# Fitting a nanobody to UPF0235 protein IPM54_15470

An arginine projects from a strand of the target, UPF0235 protein IPM54_15470 from Polyangiaceae, amid hydrophobic side chains, serines and acidic loop residues. The binder facing it is a 113-residue nanobody. Every structure and binding outcome here is computed, not measured.

Target sequence: MSQPPNSLPGEWDRLEVSERAGAVRFSVHVRPRSSRSAIIGVRDGSLDVALTSPPAEGAANDELRKLLARAFEVTRRDVNIIVGLASRSKLIEINGITPALVRELLSKAKR

Starting nanobody: QVQLQESGGGLVQPGGSLRLSCAASGTSFRLPYMGWYRQAPGKERELVASISIDGDTDYAESVEGRFTISRDNVKNTLYLQMNSLKPEDTAMYYCRDFLYDSWGQGTQVTVSS

Structure prediction before any mutation:
């Protein structure tokens, strides 16, 4: 018996999230020079994010940390860019949350 | 689980070339970030090159211009083309997936006359 498609888990279930040692990891793809700082959706298993900063390493990375800290209700020190400091594709590690909480908070942030 | 298997290592003379491959398998076939590390005897494991699923690359200064990282997302395979090899490149080379923090068993590269 099939279920109605309108109740399916949405976009956020497609985010590839790993968990290790009390931290989560996921990838982010940055769209620089956007009109606003916002989480857009999921693209190819990665979190798609718009930032207002140009792609310069420092400014964009600071803006990204602030955006993610707000969305996941953690401090900026909890948000680590572990690979891709100079790239639009970045791997993020956040301590103190779970994959389930990541998806829950993303769902709330889009409201 | 991501499973990684390296191949392509060997003995080569200075100035020679090798191409390393890393086959990835498991529950995720679209890994967002992968890389090659190396560890020489008595030294710490160091990042050699990394590549994102979008093709963004980064290289250690010591290998830039000589090594090229690439990936084939259809075959789920990571590559490292190593040219102009030097004795200092002698090391065990490891494939890594950054998302699940998975490592291969390593493949030995030895550059010697």
């Amino acid at each position: 018996m099939s279920q109605p498609p309108n109740s399916l888990p949405g976009e956020w279930d497609r985010l590839e999230v790993s968990e290790r040692a009390g931290a989560v990891r996921f990838s982010v793809h940055v769209r620089p020079r956007s009109s606003r700082s916002a989480i857009i959706g999921v693209r190819d298993g990665s979190l798609d994010v718009a930032l207002t900063s140009p792609p310069a390493e420092g400014a964009a990375n600071d803006e990204l940390r602030k955006l993610l800290a707000r969305a996941f209700e953690v401090t900026r020190r909890d948000v680590n860019i572990i690979v891709g400091l100079a790239s639009r594709s970045k791997l993020i590690e956040i301590n103190g949350i779970t994959p389930a909480l990541v998806r829950e908070l993303l769902s709330k942030a889009k409201r | 689980q991501v499973q990684l298997q390296e191949s392509g290592g060997g003995l080569v003379q200075p100035g020679g070339s090798l191409r390393l491959s890393c086959a990835a398998s498991g529950t995720s076939f679209r890994l967002p970030y992968m890389g090659w590390y190396r560890q020489a005897p008595g030294k710490e494991r160091e990042l050699v090159a990394s590549i994102s699923i979008d093709g963004d690359t980064d290289y250690a200064e010591s290998v830039e211009g000589r090594f090229t990282i690439s990936r084939d997302n259809v075959k789920n395979t990571l590559y490292l083309q190593m040219n102009s090899l030097k004795p200092e490149d002698t090391a065990m080379y490891y494939c890594r997936d950054f998302l699940y923090d998975s490592w291969g068993q390593g493949t030995q590269v030895t550059v010697s006359s």

Numbering is sequential along each chain, not an antibody scheme. Every replacement is in the binder, and each mutant is made from the running best and compared with it.

## 1. R30T

Problem: R30 in CDR1 forms a salt bridge with target D44. Will R30T let the binder engage more strongly in the model?

Solution: No, about as strongly. T30 has no steady contact, so the bridge seems dispensable.

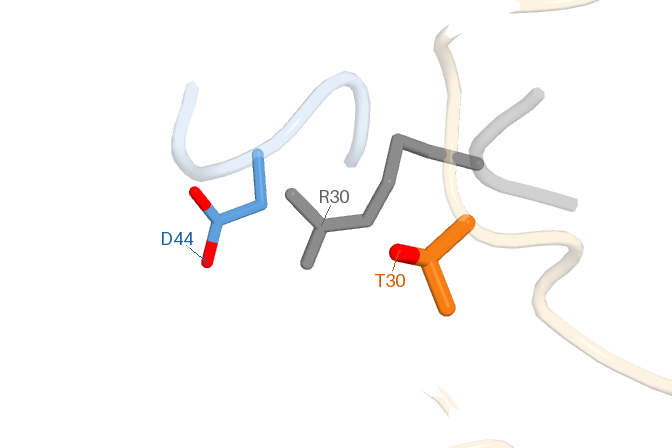
R30T beside target D44, with the old side chain gray, the new one orange and target residues blue. Dashes in these pictures mark polar contacts in a single prediction; the text counts only contacts that most of the models share.

## 2. F98W

Problem: F98 in CDR3 packs on target V83, and its backbone hydrogen-bonds to target R25. True or false: F98W would boost predicted affinity.

Solution: False; it stays level. W98 keeps those contacts and reaches target L91, but the larger ring brings no evident benefit.

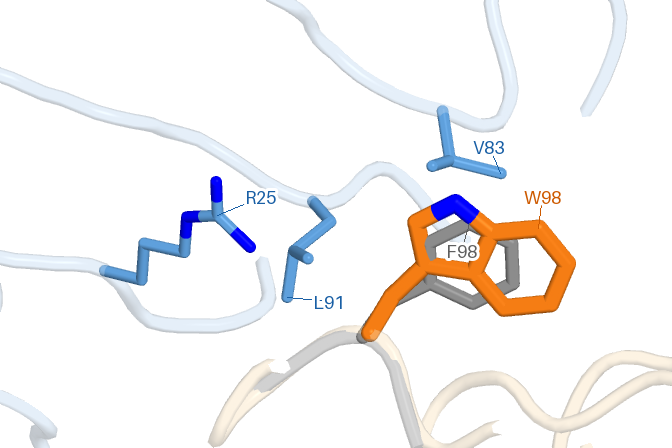
F98W with target R25, V83 and L91.

## 3. L99E

Problem: L99 in CDR3 lies against target E16, S18, R25 and L91, with a backbone hydrogen bond to S18. What is the expected binding outcome of L99E?

Solution: Probably greatly diminished binding. No reliable pose emerges. Glutamate may be a poor substitute because it brings charge into a packed site near target E16.

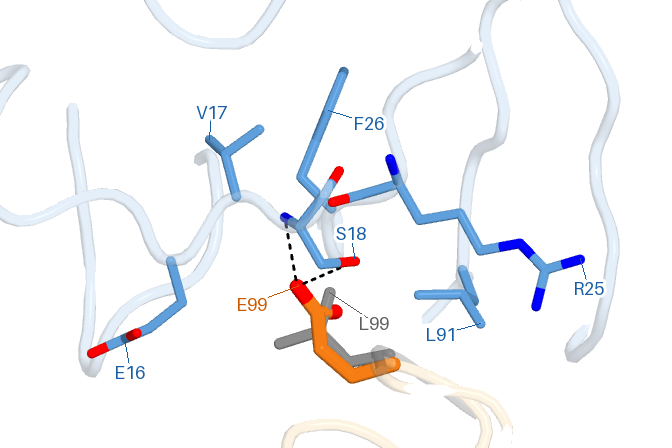
L99E with target E16, S18, R25 and L91.

## 4. I53V

Problem: I53 in CDR2 only grazes target D44. Will I53V strengthen predicted binding?

Solution: No, it is about as strong. V53 brushes target S89 instead; neither side chain appears to contribute much.

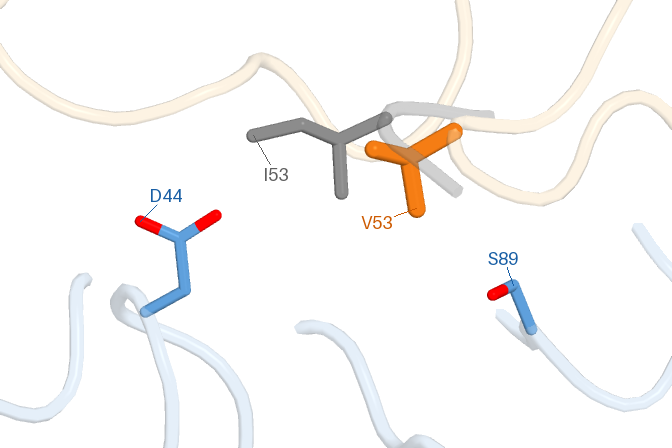
I53V with target D44 and S89.

## 5. R96L

Problem: R96 in CDR3 sits close to target R25. True or false: R96L would raise computed affinity.

Solution: True, it goes up. L96 makes no lasting target contact, so the gain probably comes from removing repulsion between positive charges. This mutant becomes the running best.

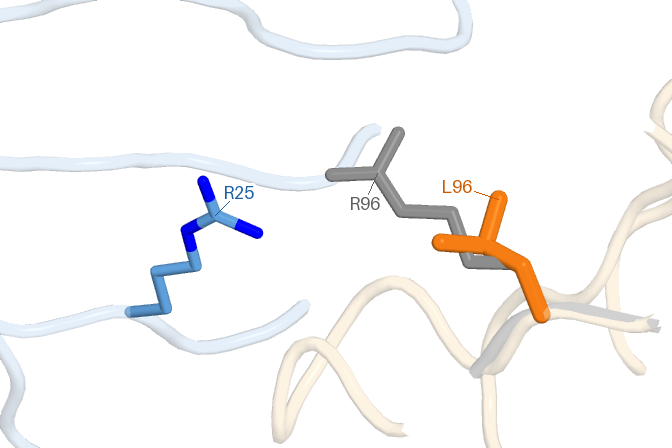
R96L near target R25.

## 6. F98M

Problem: F98 now packs on target V83 and L91, with its backbone bonded to target R25. What binding outcome is expected of F98M?

Solution: Probably diminished binding. M98 keeps the backbone bond and V83 but loses L91. A flexible chain may cover this patch less well than a flat ring.

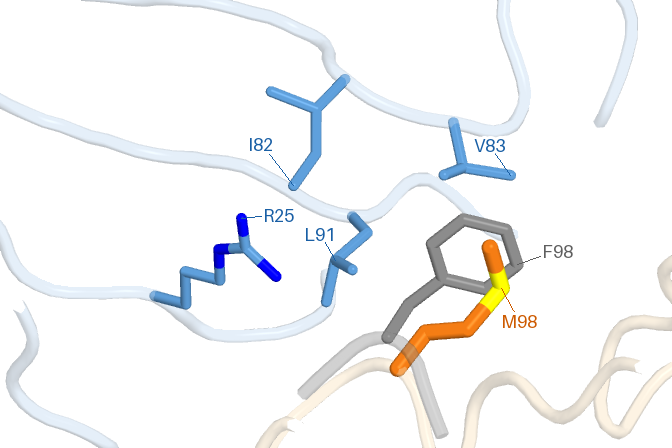
F98M with target R25, V83 and L91.

## 7. F29L

Problem: F29 in CDR1 rests on target E16 and G45. Will F29L tighten modelled binding?

Solution: No, it stays about the same. L29 has no stable contact, and binder L99 and Y100 stop packing on target E16. These contacts seem to matter little.

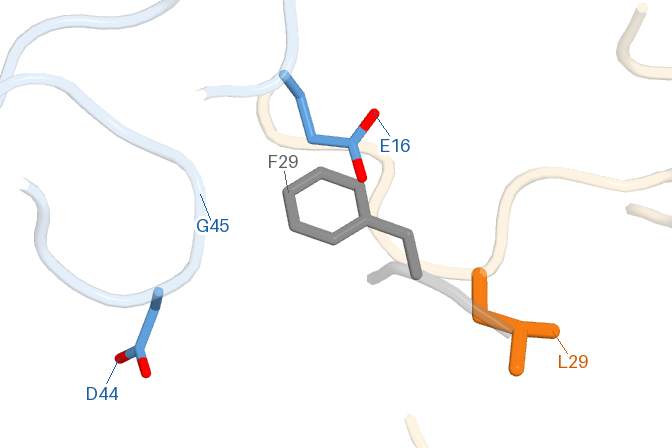
F29L with target E16, D44 and G45.

## 8. Y33T

Problem: Y33 in CDR1 spans target V83, G84, S89, K90 and L91 and hydrogen-bonds to the S89 backbone. True or false: Y33T would boost predicted affinity.

Solution: False; it drops sharply. T33 touches only V83. Threonine retains a hydroxyl but is presumably too short to cover this surface.

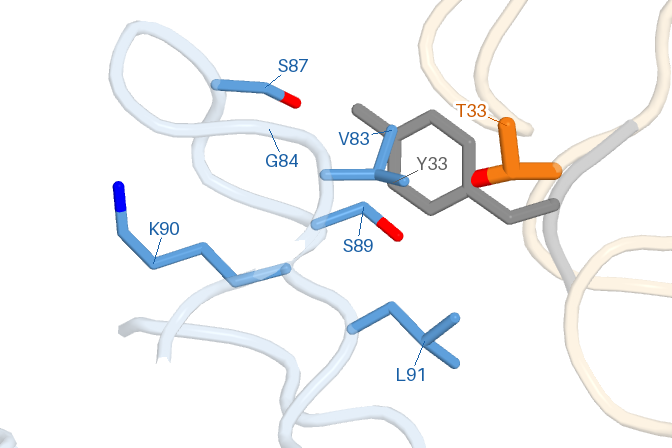
Y33T with target V83, G84, S89, K90 and L91.

## 9. F98A

Problem: The F98 ring covers target V83 and L91, while its backbone binds target R25. What is the expected binding outcome of F98A?

Solution: Probably much weaker binding. A98 retains only the backbone bond, and binder Y33 stops packing on target S89 and K90. The ring may both fill space and support neighbouring contacts.

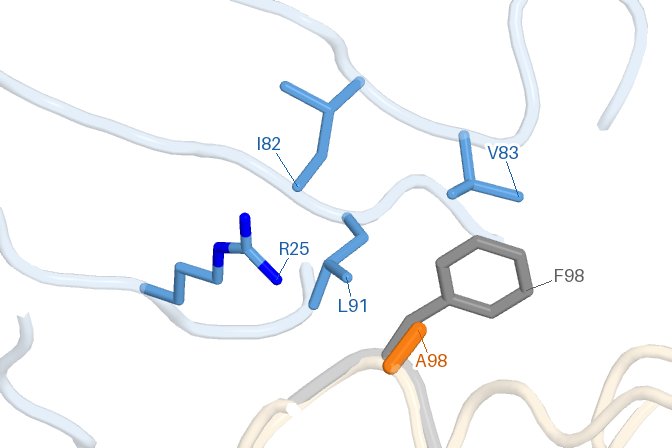
F98A with target R25, V83 and L91.

## 10. D56E

Problem: D56 in CDR2 packs on and hydrogen-bonds to target S87, and forms a salt bridge with target R88. Will D56E strengthen predicted engagement?

Solution: No, it is about as strong. E56 keeps S87 and exchanges the bridge for packing on R88 and hydrogen bonds to the target backbone at R88 and S89, apparently an even trade.

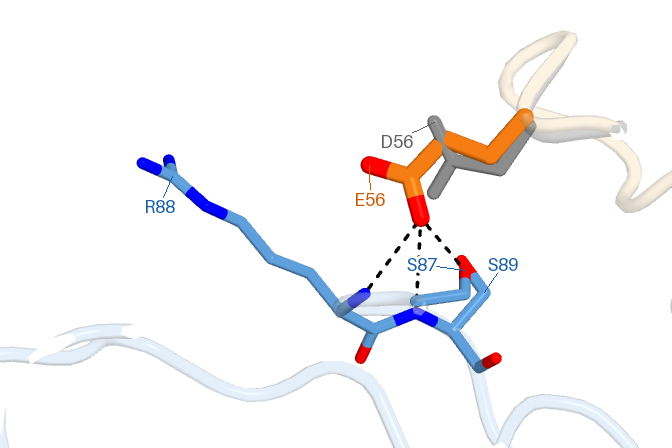
D56E with target S87, R88 and S89.

## 11. L99G

Problem: L99 nestles among target E16, S18, R25 and L91, its backbone bonded to S18. True or false: L99G would raise computed affinity.

Solution: False; it falls steeply. G99 keeps only the backbone bond, and binder D54 and D56 lose hydrogen bonds to target H29 and S87. The leucine side chain likely anchors the pose.

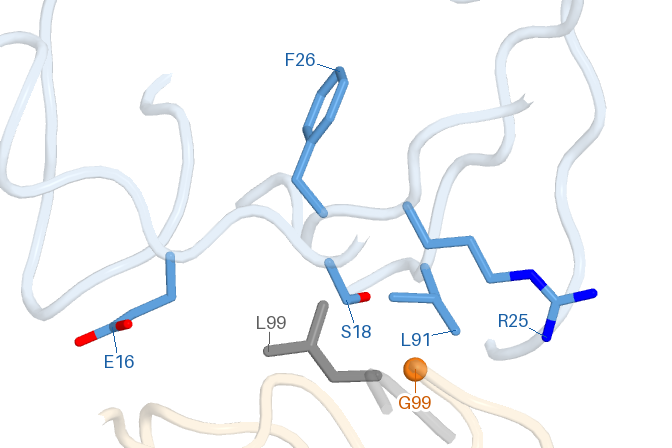
L99G with target E16, S18, R25 and L91.

## 12. P32Y

Problem: P32 in CDR1 packs on target S27. What binding outcome is expected of P32Y?

Solution: Probably improved binding. Y32 keeps S27, adds packing on target E16 and G45, and hydrogen-bonds to E16 and the target D44 backbone. Its longer reach plausibly outweighs the lost bond between binder Y33 and target S89. The running best now carries R96L+P32Y.

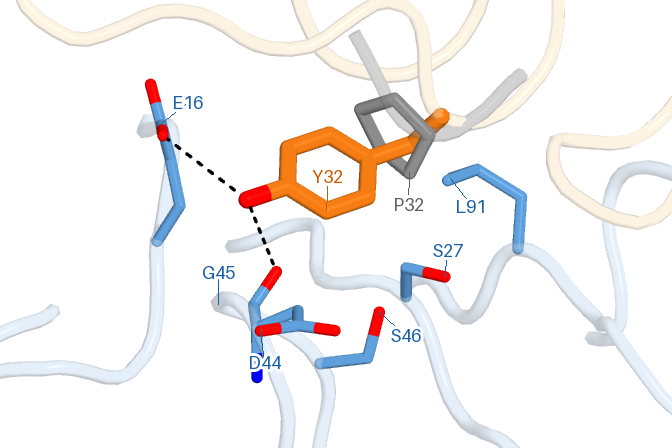
P32Y with target E16, S27, D44 and G45.

## 13. S52L

Problem: S52 in CDR2, initially hydrogen-bonded to target S89, now only skims target S87 and S89. Will S52L let the binder engage more strongly in the model?

Solution: No, less strongly. L52 reaches target V83, but binder Y32 loses its packing on target S27 and G45. Replacing serine may disturb how CDR1 sits.

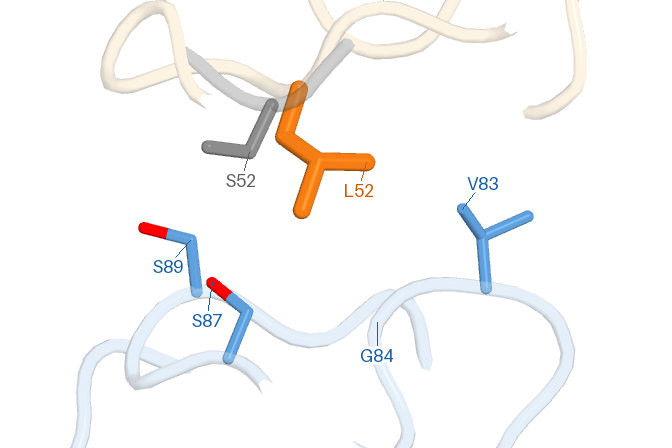
S52L with target V83, S87 and S89.

## 14. L99Y

Problem: L99 now packs on target F26 as well as E16, S18, R25 and L91. True or false: L99Y would boost predicted affinity.

Solution: False; it drops greatly, and no dependable pose is found. Taken with the glutamate and glycine mutants, this suggests a site suited to a medium-sized nonpolar side chain.

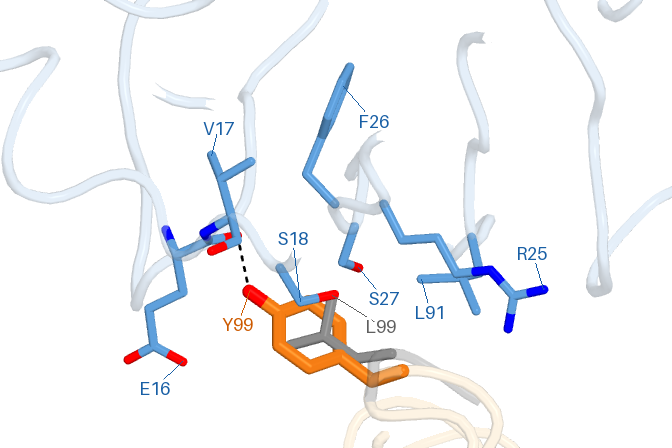
L99Y with target E16, S18, R25, F26 and L91.

## 15. F98Y

Problem: F98 currently packs on target V83 and keeps its backbone bond to target R25. What is the expected binding outcome of F98Y?

Solution: Probably improved binding. Y98 makes the same contacts, so they do not explain the gain. The running best becomes R96L+P32Y+F98Y.

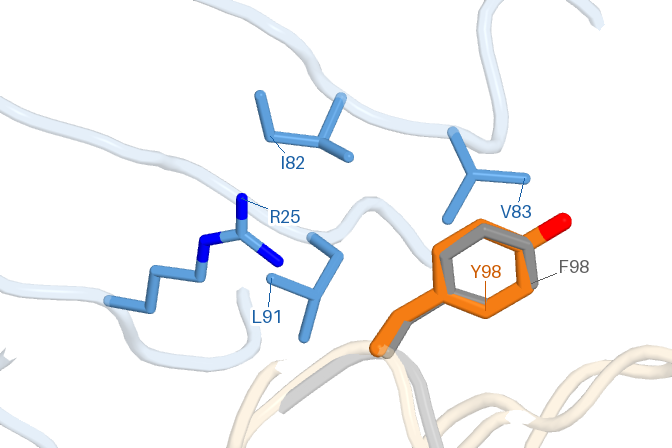
F98Y with target R25, V83 and L91.

## 16. Y32F

Problem: Y32 packs on target E16, S27 and G45 and hydrogen-bonds to E16 and the target D44 backbone. Will Y32F strengthen modelled binding?

Solution: No, it is about as strong. F32 loses the hydrogen bonds but keeps the packing, suggesting that the ring provides most of the benefit. Y32 stays.

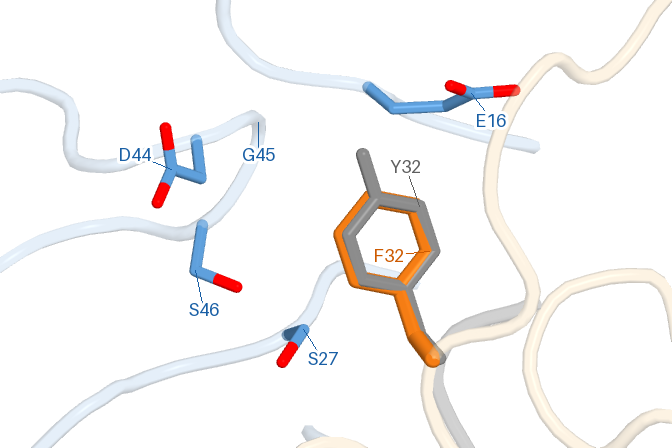
Y32F with target E16, S27, D44 and G45.

## 17. S52A

Problem: S52 lightly touches target S87 and S89. True or false: S52A would raise computed affinity.

Solution: False; it falls sharply. A52 still grazes S89, while binder Y32, Y33 and D56 lose packing on target S27, G84 and S87, respectively. Its own faint contacts cannot explain this. Since leucine also fares worse, the serine hydroxyl may help organize the loops.

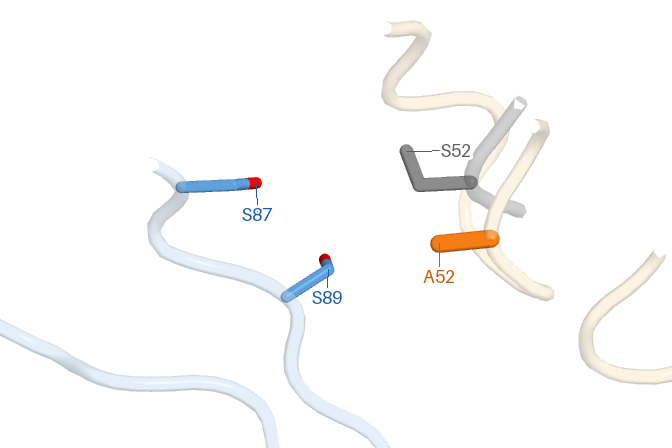
S52A with target S87 and S89.

## What this target wants

The best design overall is R96L+P32Y+F98Y. It has a confidently modelled interface and is predicted to bind far better than the start.

Final nanobody: QVQLQESGGGLVQPGGSLRLSCAASGTSFRLYYMGWYRQAPGKERELVASISIDGDTDYAESVEGRFTISRDNVKNTLYLQMNSLKPEDTAMYYCLDYLYDSWGQGTQVTVSS

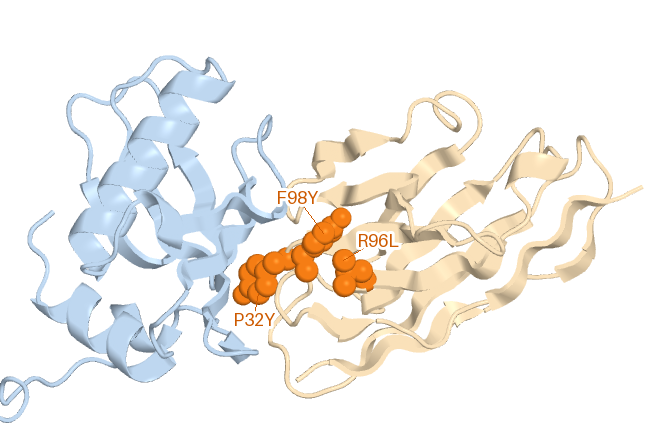
The final complex, with the target pale blue, the binder pale orange and side chains that differ from the start shown as orange spheres.

The predictions favor leucine at binder position 99, fitted among target E16, S18, R25, F26 and L91. They also favor aromatic rings at three binder positions: tyrosine at 33 across target V83, G84, S89 and L91; tyrosine or phenylalanine at 32 against target E16, S27 and G45; and preferably tyrosine at 98 over target V83.

Near target R25, the predictions favor neutral leucine over arginine at binder position 96. Binder D101 forms salt bridges with target R20 and R25, though no mutant tests their worth. Binder positions 29, 30, 53 and 56 tolerate the replacements tried.

The changes to avoid, on these predictions, are shrinking the side chain at binder position 33, removing the ring at 98, putting charge, an aromatic ring or glycine at 99, and exchanging the serine at 52 for a nonpolar residue.